# Antibody substitutions at the surface of the ribonuclease P protein

A leucine in a loop of the target, the bacterial ribonuclease P protein component, was contacted by both chains of the starting antibody Fv. Around it lay a short strand and several charged side chains. All structures and outcomes described here were computed rather than measured, and each effect came from comparing modelled interfaces.

Target sequence: MTKTPLMLRAAKDFAALQHSDRSRSDRLLVARFVSNGLDRTRFGISTGRRVGGAVVRNRIRRRVREGLRALVPRFVPGWDVLLVVRPASSTASQAELAQALERLLHKGGALQGEGIPR

Starting design: VH: EVQLVESGGGVVQPGGSLRLSCAASGFTFSSSNMHWVRQAPGKGLEWVSVILASGGRTYYADSVKGRFSISRDDSKNSLYLQMNSLRTEDTALYYCAKHTYYYGPDGIPRPLGMDVWGQGTTVTVSS VL: QSVLTQPPSASGTPGQRVTISCSGSSSNIGGSYVNWYQQLPGTAPKLLIYSNDDRPSGVPDRFSGSKSGTSASLAISGLQSEDEADYYCAAYESPQITVFGGGTKLTVL

Folding the sequences together gives this model.
Amino acid sequence: MTKTPLMLRAAKDFAALQHSDRSRSDRLLVARFVSNGLDRTRFGISTGRRVGGAVVRNRIRRRVREGLRALVPRFVPGWDVLLVVRPASSTASQAELAQALERLLHKGGALQGEGIPR
Amino acid sequence: EVQLVESGGGVVQPGGSLRLSCAASGFTFSSSNMHWVRQAPGKGLEWVSVILASGGRTYYADSVKGRFSISRDDSKNSLYLQMNSLRTEDTALYYCAKHTYYYGPDGIPRPLGMDVWGQGTTVTVSS
Amino acid sequence: QSVLTQPPSASGTPGQRVTISCSGSSSNIGGSYVNWYQQLPGTAPKLLIYSNDDRPSGVPDRFSGSKSGTSASLAISGLQSEDEADYYCAAYESPQITVFGGGTKLTVL
């Protein structure tokens, strides 16, 4: 049993997600969803230059992965999800990031169980 | 050699029941999502149902929901479709199909879609 | 009827390039990987294209797929007589619900 989310790495997988019509967003993140037909859900994280320099971008990627790790038991299988980090995330608390992840994944149908955002 | 062999088709009256079986060989059945897909005479493909490898979750097309039940027995490498309250519109050739994924060069699982199909078993619903 | 719309027929002569379209919506093709299936007369379907544009082992590279927005396309270059078959696109309407196109009968003249 894995406690870590499956992370996408191939450029073609990110490209497919970038053009998805299924998206949810808030101040911190954009989540894009593609149905993948697997019995597992996979994640990509995208950071742009407006988020900050390399150190900042790597730190926010780590923080997003940590937020996802807490949600692993609740993932609905069959989604590819691209999480596009918006500039406001660089100054957001870990609690704010975790709440954004939970809310957007739930609204997109990739998360089950309690924790319904307001 | 990967093989899927359907059985259990036949002629039945409307309102009747029928149970289809699919015997699998040549692959790790317990690791595969398994589908039923049907094709009415002279018509296109219609997806019917899937049962997932992990957790045993099931999903159905709206046209059969509440009437059909998909199940699997991993110890027998067998897939089943219990069809109740049959209608003339359910007349079709019923295929079982295997959907798995493989690891690409980057180690990430990738879907193959329904990569292996049986030859089908015929269900005729008529009075 | 089918959720995904395909032309009911297509034709070409040996050596030509033929394109088969598949039109859907944001609830399926727009948020899904697309697969293509080939069904030769009297046989079970065979997976031809998966994940929009990938080919399974054994499928010639003259078959290619593409996806843009809510539409997908199958192209067959160097058309051969054995390509005469029915072709179906498929997508997901939710992570586990598959929908098919109505099928395209390809005739090789």

Numbering is sequential along each chain. Antibody residues are labelled heavy or light, and unlabelled residues belong to the target.

## Heavy Ile108→Phe

Heavy Ile108→Phe, in CDR-H3, was predicted to bind worse than the starting design. The isoleucine had rested against Arg42, whereas the ring also reached Leu6, Met7 and Arg9, and hydrogen bonds appeared elsewhere to Asp13 and Asp39. These extra contacts did not explain the decline, although a rigid aromatic ring may have been awkward to accommodate.

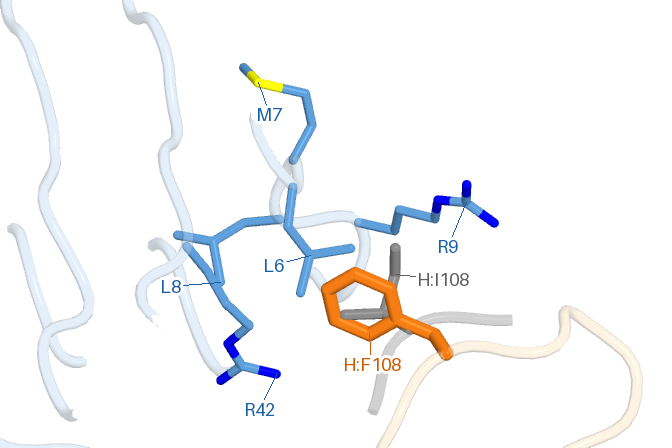
Heavy Ile108→Phe near Leu6, Met7, Arg9 and Arg42, with the old side chain gray, the new one orange and target residues blue. The close-ups each come from a single predicted structure, whose polar contacts are dashed; a bond that most other predictions lack is treated as absent in the text.

## Heavy Ile108→Leu

Heavy Ile108→Leu left predicted binding essentially unchanged. Leucine traded Arg42 for the hydrophobic Met7 and Leu8, while a few light chain contacts lapsed. The position apparently tolerated either aliphatic isomer, and isoleucine was retained.

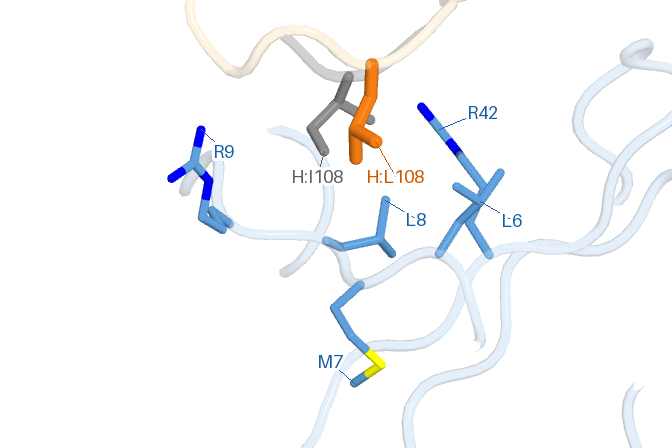
Heavy Ile108→Leu with Leu6, Met7, Leu8, Arg9 and Arg42.

## Light Gly31→Ser

With light Gly31→Ser, in CDR-L1, predicted binding was greatly improved, and this became the best design so far. Both residues made the same backbone-to-backbone hydrogen bond with Ser35, and the only change elsewhere was a lost bond from light Ser27 to Arg22. No new contact accounted for the gain. Serine allows fewer backbone conformations than glycine, so it may have steadied the loop against the target strand.

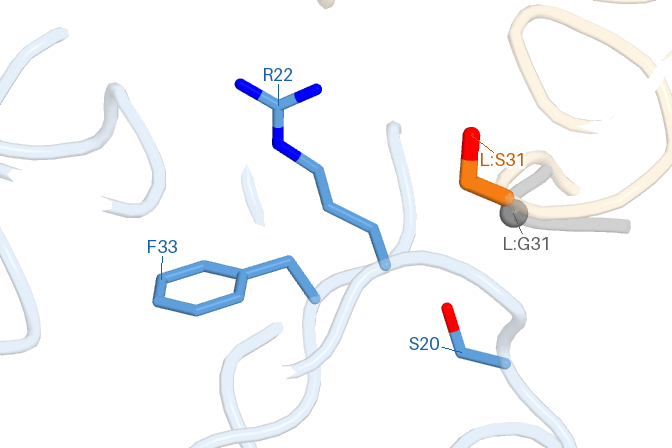
Light Gly31→Ser near Ser20, Arg22 and Phe33.

## Light Ser32→Pro

Light Ser32→Pro, at the next position, was predicted to bind far more weakly than the best design so far. Serine had only grazed Val34 and Ser35, whereas proline pressed against Ala16 and Val34 in a shifted pose. Bonds formed elsewhere to Arg42 and Lys12, but light Gly30 and light Ser31 lost their backbone pairing with Asp21 and Ser35, and light Ser26 left Asp21. The bulkier, constrained residue probably displaced the loop.

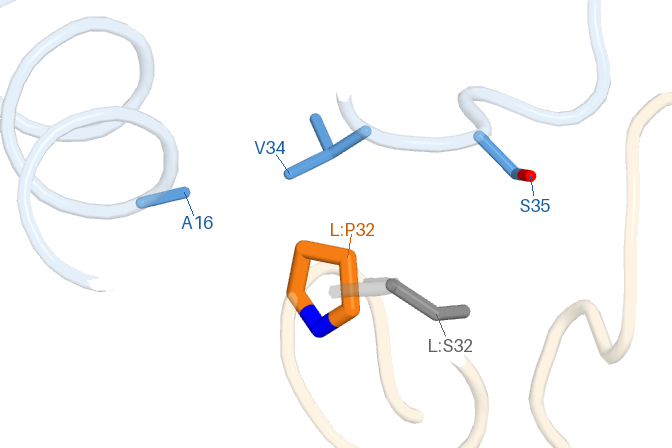
Light Ser32→Pro near Ala16, Val34 and Ser35, with the old binder laid onto the new pose.

## Light Tyr92→Leu

Light Tyr92→Leu, in CDR-L3, scored about level with the best design so far and was not kept. Leucine preserved the packing on Ser35 and Asn36 but fell short of Gly37. Hydrogen bonds to the backbones of Gly37 and Ser35 disappeared elsewhere, while heavy Arg57 gained one to Gln112. An aromatic ring seemed dispensable here.

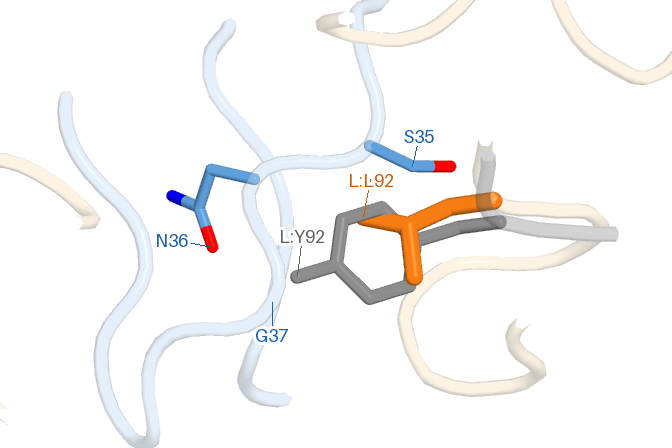
Light Tyr92→Leu beside Ser35, Asn36 and Gly37.

## Light Ser32→Gln

Light Ser32→Gln sharply reduced predicted binding. The model could not place this design reliably, so no new contacts could be compared with serine's slight touch on Val34 and Ser35. Together with the proline result, this suggested little room for anything larger than serine.

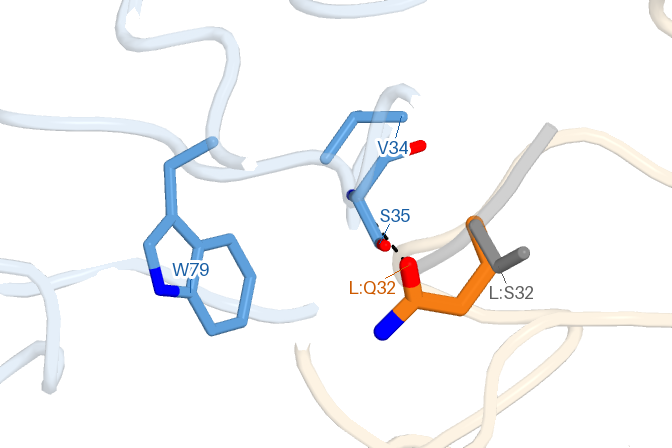
Light Ser32→Gln near Val34, Ser35 and Trp79.

## Heavy Ser54→Glu

Heavy Ser54→Glu, in CDR-H2, scored below the best design so far. Serine had hydrogen-bonded to Asp39 through both its backbone and its side chain. Glutamate lost these bonds and set one carboxylate beside another, which was probably repulsive. Light chain packing on Asp80 and Asn36 was also lost.

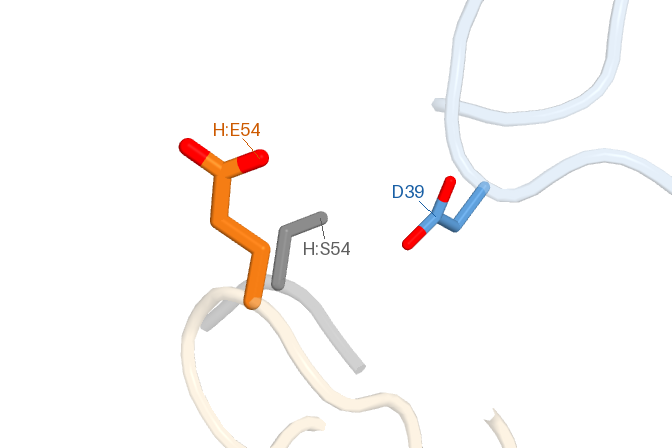
Heavy Ser54→Glu beside Asp39.

## Light Gly30→Asp

The design carrying light Gly30→Asp, in CDR-L1, was predicted to bind worse. Glycine had paired with Asp21 backbone to backbone. Aspartate packed on Asp21 and bonded to its backbone through the side chain, but brought two negative charges together. That repulsion, or the loss of glycine's conformational freedom, may have outweighed new contacts elsewhere with Ser35 and Lys12.

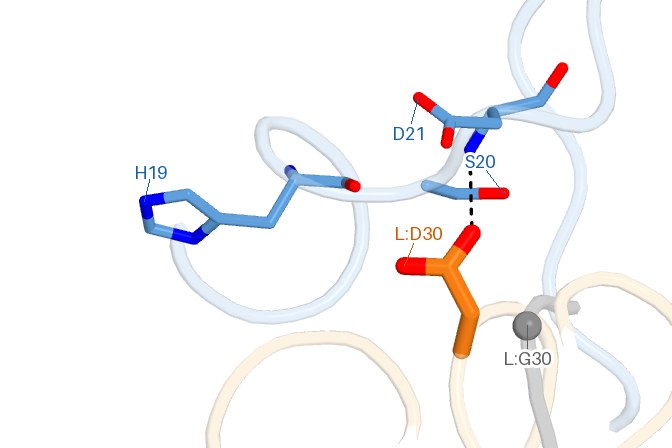
Light Gly30→Asp near His19, Ser20 and Asp21.

## Heavy Arg110→His

Heavy Arg110→His, in CDR-H3, was predicted to bind more tightly and was carried forward alongside light Ser31. Arginine's salt bridge with Asp13 was lost, and histidine only brushed Asp13, Leu38 and Arg42. Meanwhile heavy Ile108 settled against Leu6 and Leu8. A smaller, mostly neutral side chain may have allowed this packing and avoided placing positive charge near Arg42, as the starting design had done.

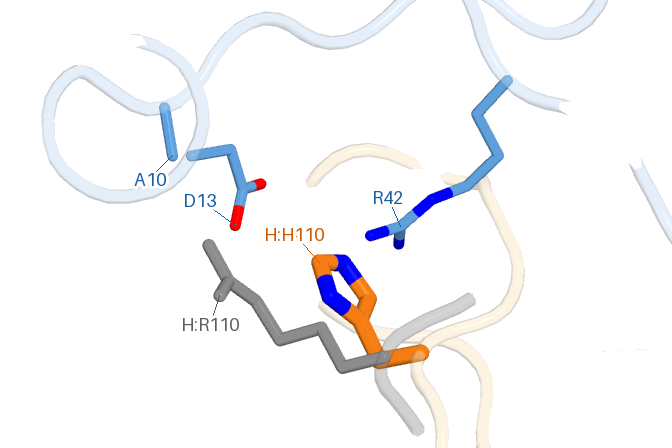
Heavy Arg110→His near Ala10, Asp13 and Arg42.

## Light Ser31→Gly

The reversion light Ser31→Gly reduced predicted binding, so serine stayed. Once again the backbone bond to Ser35 was present with either residue. The preference therefore held with either arginine or histidine at heavy position 110, consistent with an effect on loop conformation.

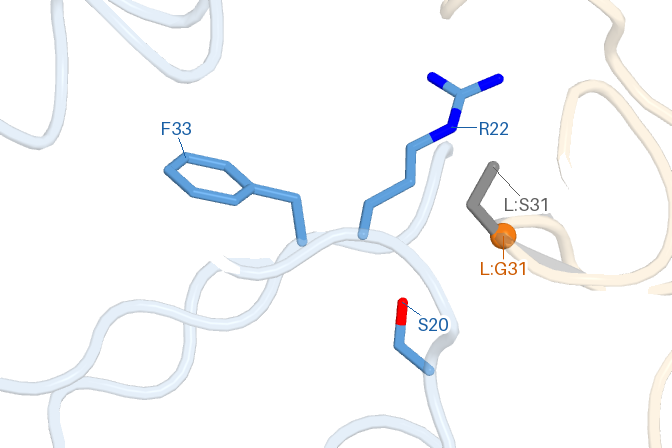
Light Ser31→Gly near Ser20, Arg22 and Phe33.

## Light Ser26→His

Light Ser26→His, in CDR-L1, made no appreciable difference to predicted binding and was set aside. Histidine kept serine's packing on Asp21 and added a hydrogen bond to it. If that bond was exposed to solvent, it may simply have replaced one with water.

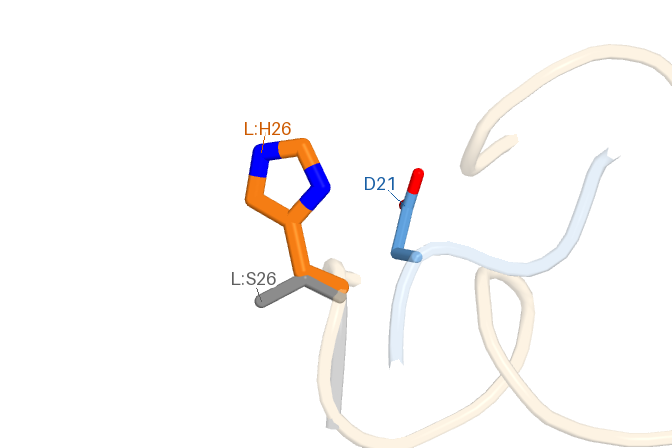
Light Ser26→His beside Asp21.

## Heavy His99→Phe

Heavy His99→Phe, in CDR-H3, improved predicted binding and joined the two substitutions already kept. By this stage the histidine made only marginal contact with Gly37. Phenylalanine packed on both Gly37 and Leu38, and heavy Asn33 gained a hydrogen bond to the Gly37 backbone. A nonpolar ring plausibly suited this surface, where glycine left the main chain accessible beside a hydrophobic leucine.

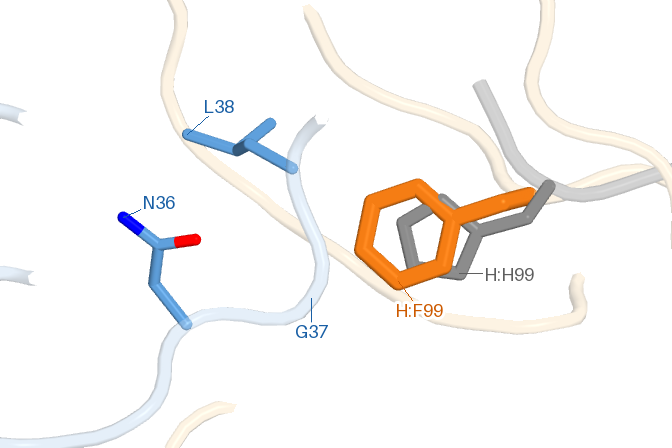
Heavy His99→Phe beside Asn36, Gly37 and Leu38.

## Light Ser26→Leu

Predicted binding was essentially unchanged by light Ser26→Leu, which was not adopted. Leucine lay against Asp21 just as serine had. Since small, aromatic and aliphatic residues all fared alike, side chain identity appeared to matter little here.

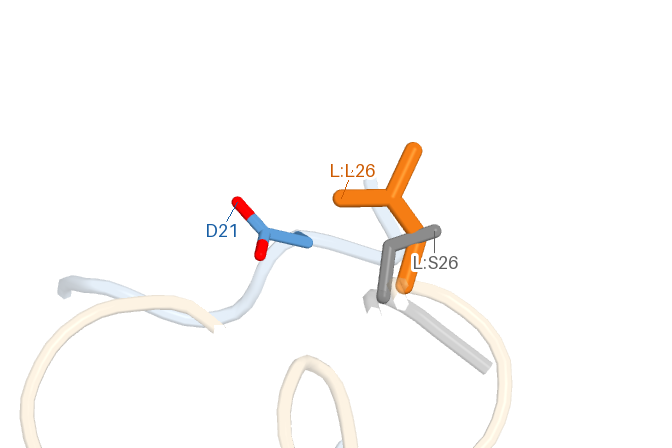
Light Ser26→Leu beside Asp21.

## Heavy Tyr101→Glu

Heavy Tyr101→Glu, in CDR-H3, scored about the same as the best design so far, and tyrosine remained. The tyrosine had packed on Leu38 and Arg40 and hydrogen-bonded to the latter. Glutamate still touched Leu38 and formed a salt bridge with Arg40, which perhaps just compensated for the lost ring.

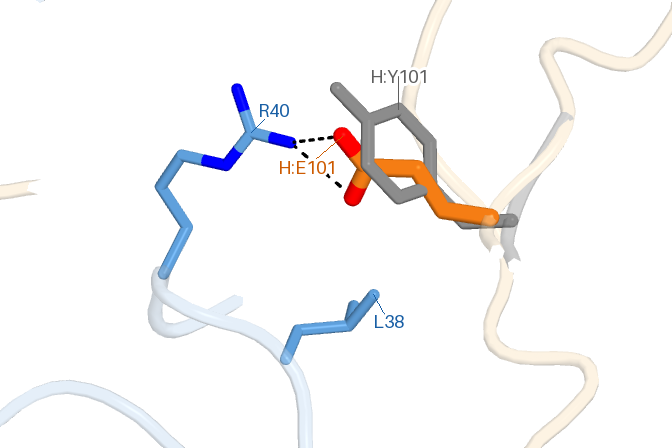
Heavy Tyr101→Glu with Leu38 and Arg40.

## Heavy Ser54→Arg

With heavy Ser54→Arg, predicted binding held steady, and serine was kept. Arginine exchanged the hydrogen bonds to Asp39 for a salt bridge, but also lay against the similarly charged Arg40. Attraction and repulsion may have cancelled. Unlike glutamate, both serine and arginine could donate hydrogen bonds from their side chains to the aspartate.

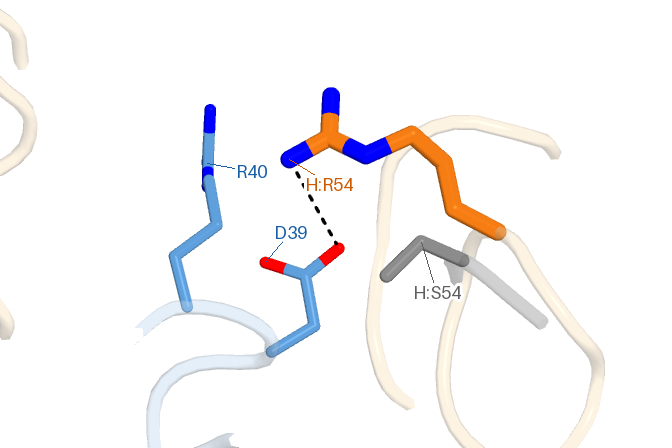
Heavy Ser54→Arg with Asp39 and Arg40.

## Light Tyr33→Phe

Light Tyr33→Phe, in CDR-L1, was predicted to bind about equally well and was not carried forward. Removing the hydroxyl eliminated the hydrogen bond to Asp80, and packing on Ala16 and Asp80 went with it. Contact with Val34 and Asn36 and the backbone bond to Ser35 persisted, while heavy Asp106 newly touched Arg9. The hydroxyl thus seemed to contribute little overall.

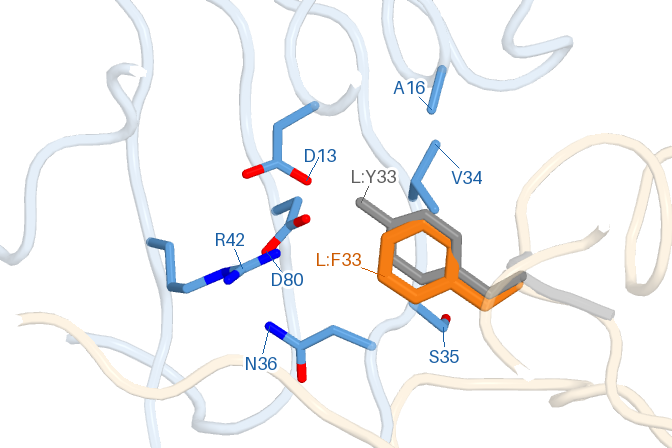
Light Tyr33→Phe among Asp13, Ala16, Val34, Ser35, Asn36, Arg42 and Asp80.

## Light Asp54→Tyr

Light Asp54→Tyr, in CDR-L2, left predicted binding much as it was, and aspartate stayed. A salt bridge with Lys12 gave way to ring packing on the same lysine. The neighbouring light Asp53 also paired with Lys12, which may have made a second acid unnecessary.

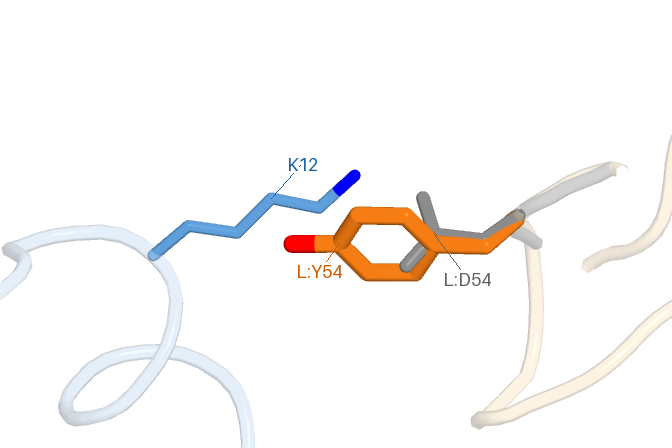
Light Asp54→Tyr beside Lys12.

## The resulting design

The best design overall combined light Gly31→Ser, heavy Arg110→His and heavy His99→Phe. It was predicted to bind far better than the starting design, and its interface was modelled with confidence. In that model, heavy His110 made a hydrogen bond to Arg42.

Final design: VH: EVQLVESGGGVVQPGGSLRLSCAASGFTFSSSNMHWVRQAPGKGLEWVSVILASGGRTYYADSVKGRFSISRDDSKNSLYLQMNSLRTEDTALYYCAKFTYYYGPDGIPHPLGMDVWGQGTTVTVSS VL: QSVLTQPPSASGTPGQRVTISCSGSSSNIGSSYVNWYQQLPGTAPKLLIYSNDDRPSGVPDRFSGSKSGTSASLAISGLQSEDEADYYCAAYESPQITVFGGGTKLTVL

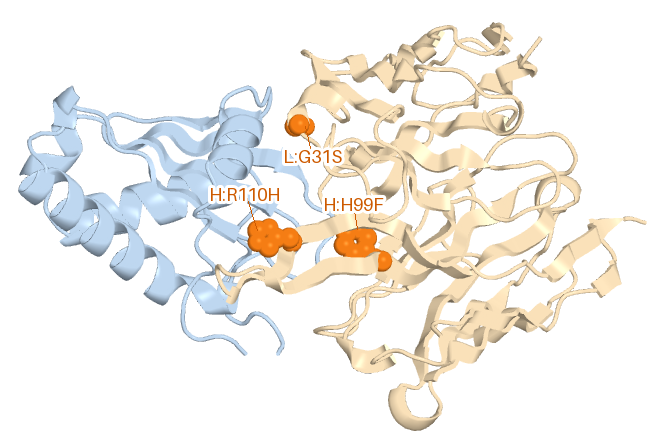
The whole final complex, with the target pale blue, the binder pale orange and side chains that differ from the start as orange spheres.

## What the target asks of a binder

The modelled interface centred on the stretch from Val34 to Arg40, with much of the recognition directed at the target backbone. The predictions favored a CDR-L1 paired with Asp21 and Ser35, using glycine over aspartate at light 30, serine over glycine at light 31 and a small serine at light 32. Either tyrosine or phenylalanine served at light 33.

In the heavy chain, they favored phenylalanine at 99 over Gly37 and Leu38, an aliphatic residue at 108 near Leu6 and Leu8, histidine over arginine at 110, and a hydrogen bond donor at 54 facing Asp39. Light 26, 54 and 92 and heavy 101 tolerated the alternatives tried.

The predictions disfavored acids beside Asp21 or Asp39, proline or glutamine at light 32, and phenylalanine at heavy 108. Added salt bridges brought no predicted gain, whereas small changes that appeared to improve the fit of the loops did.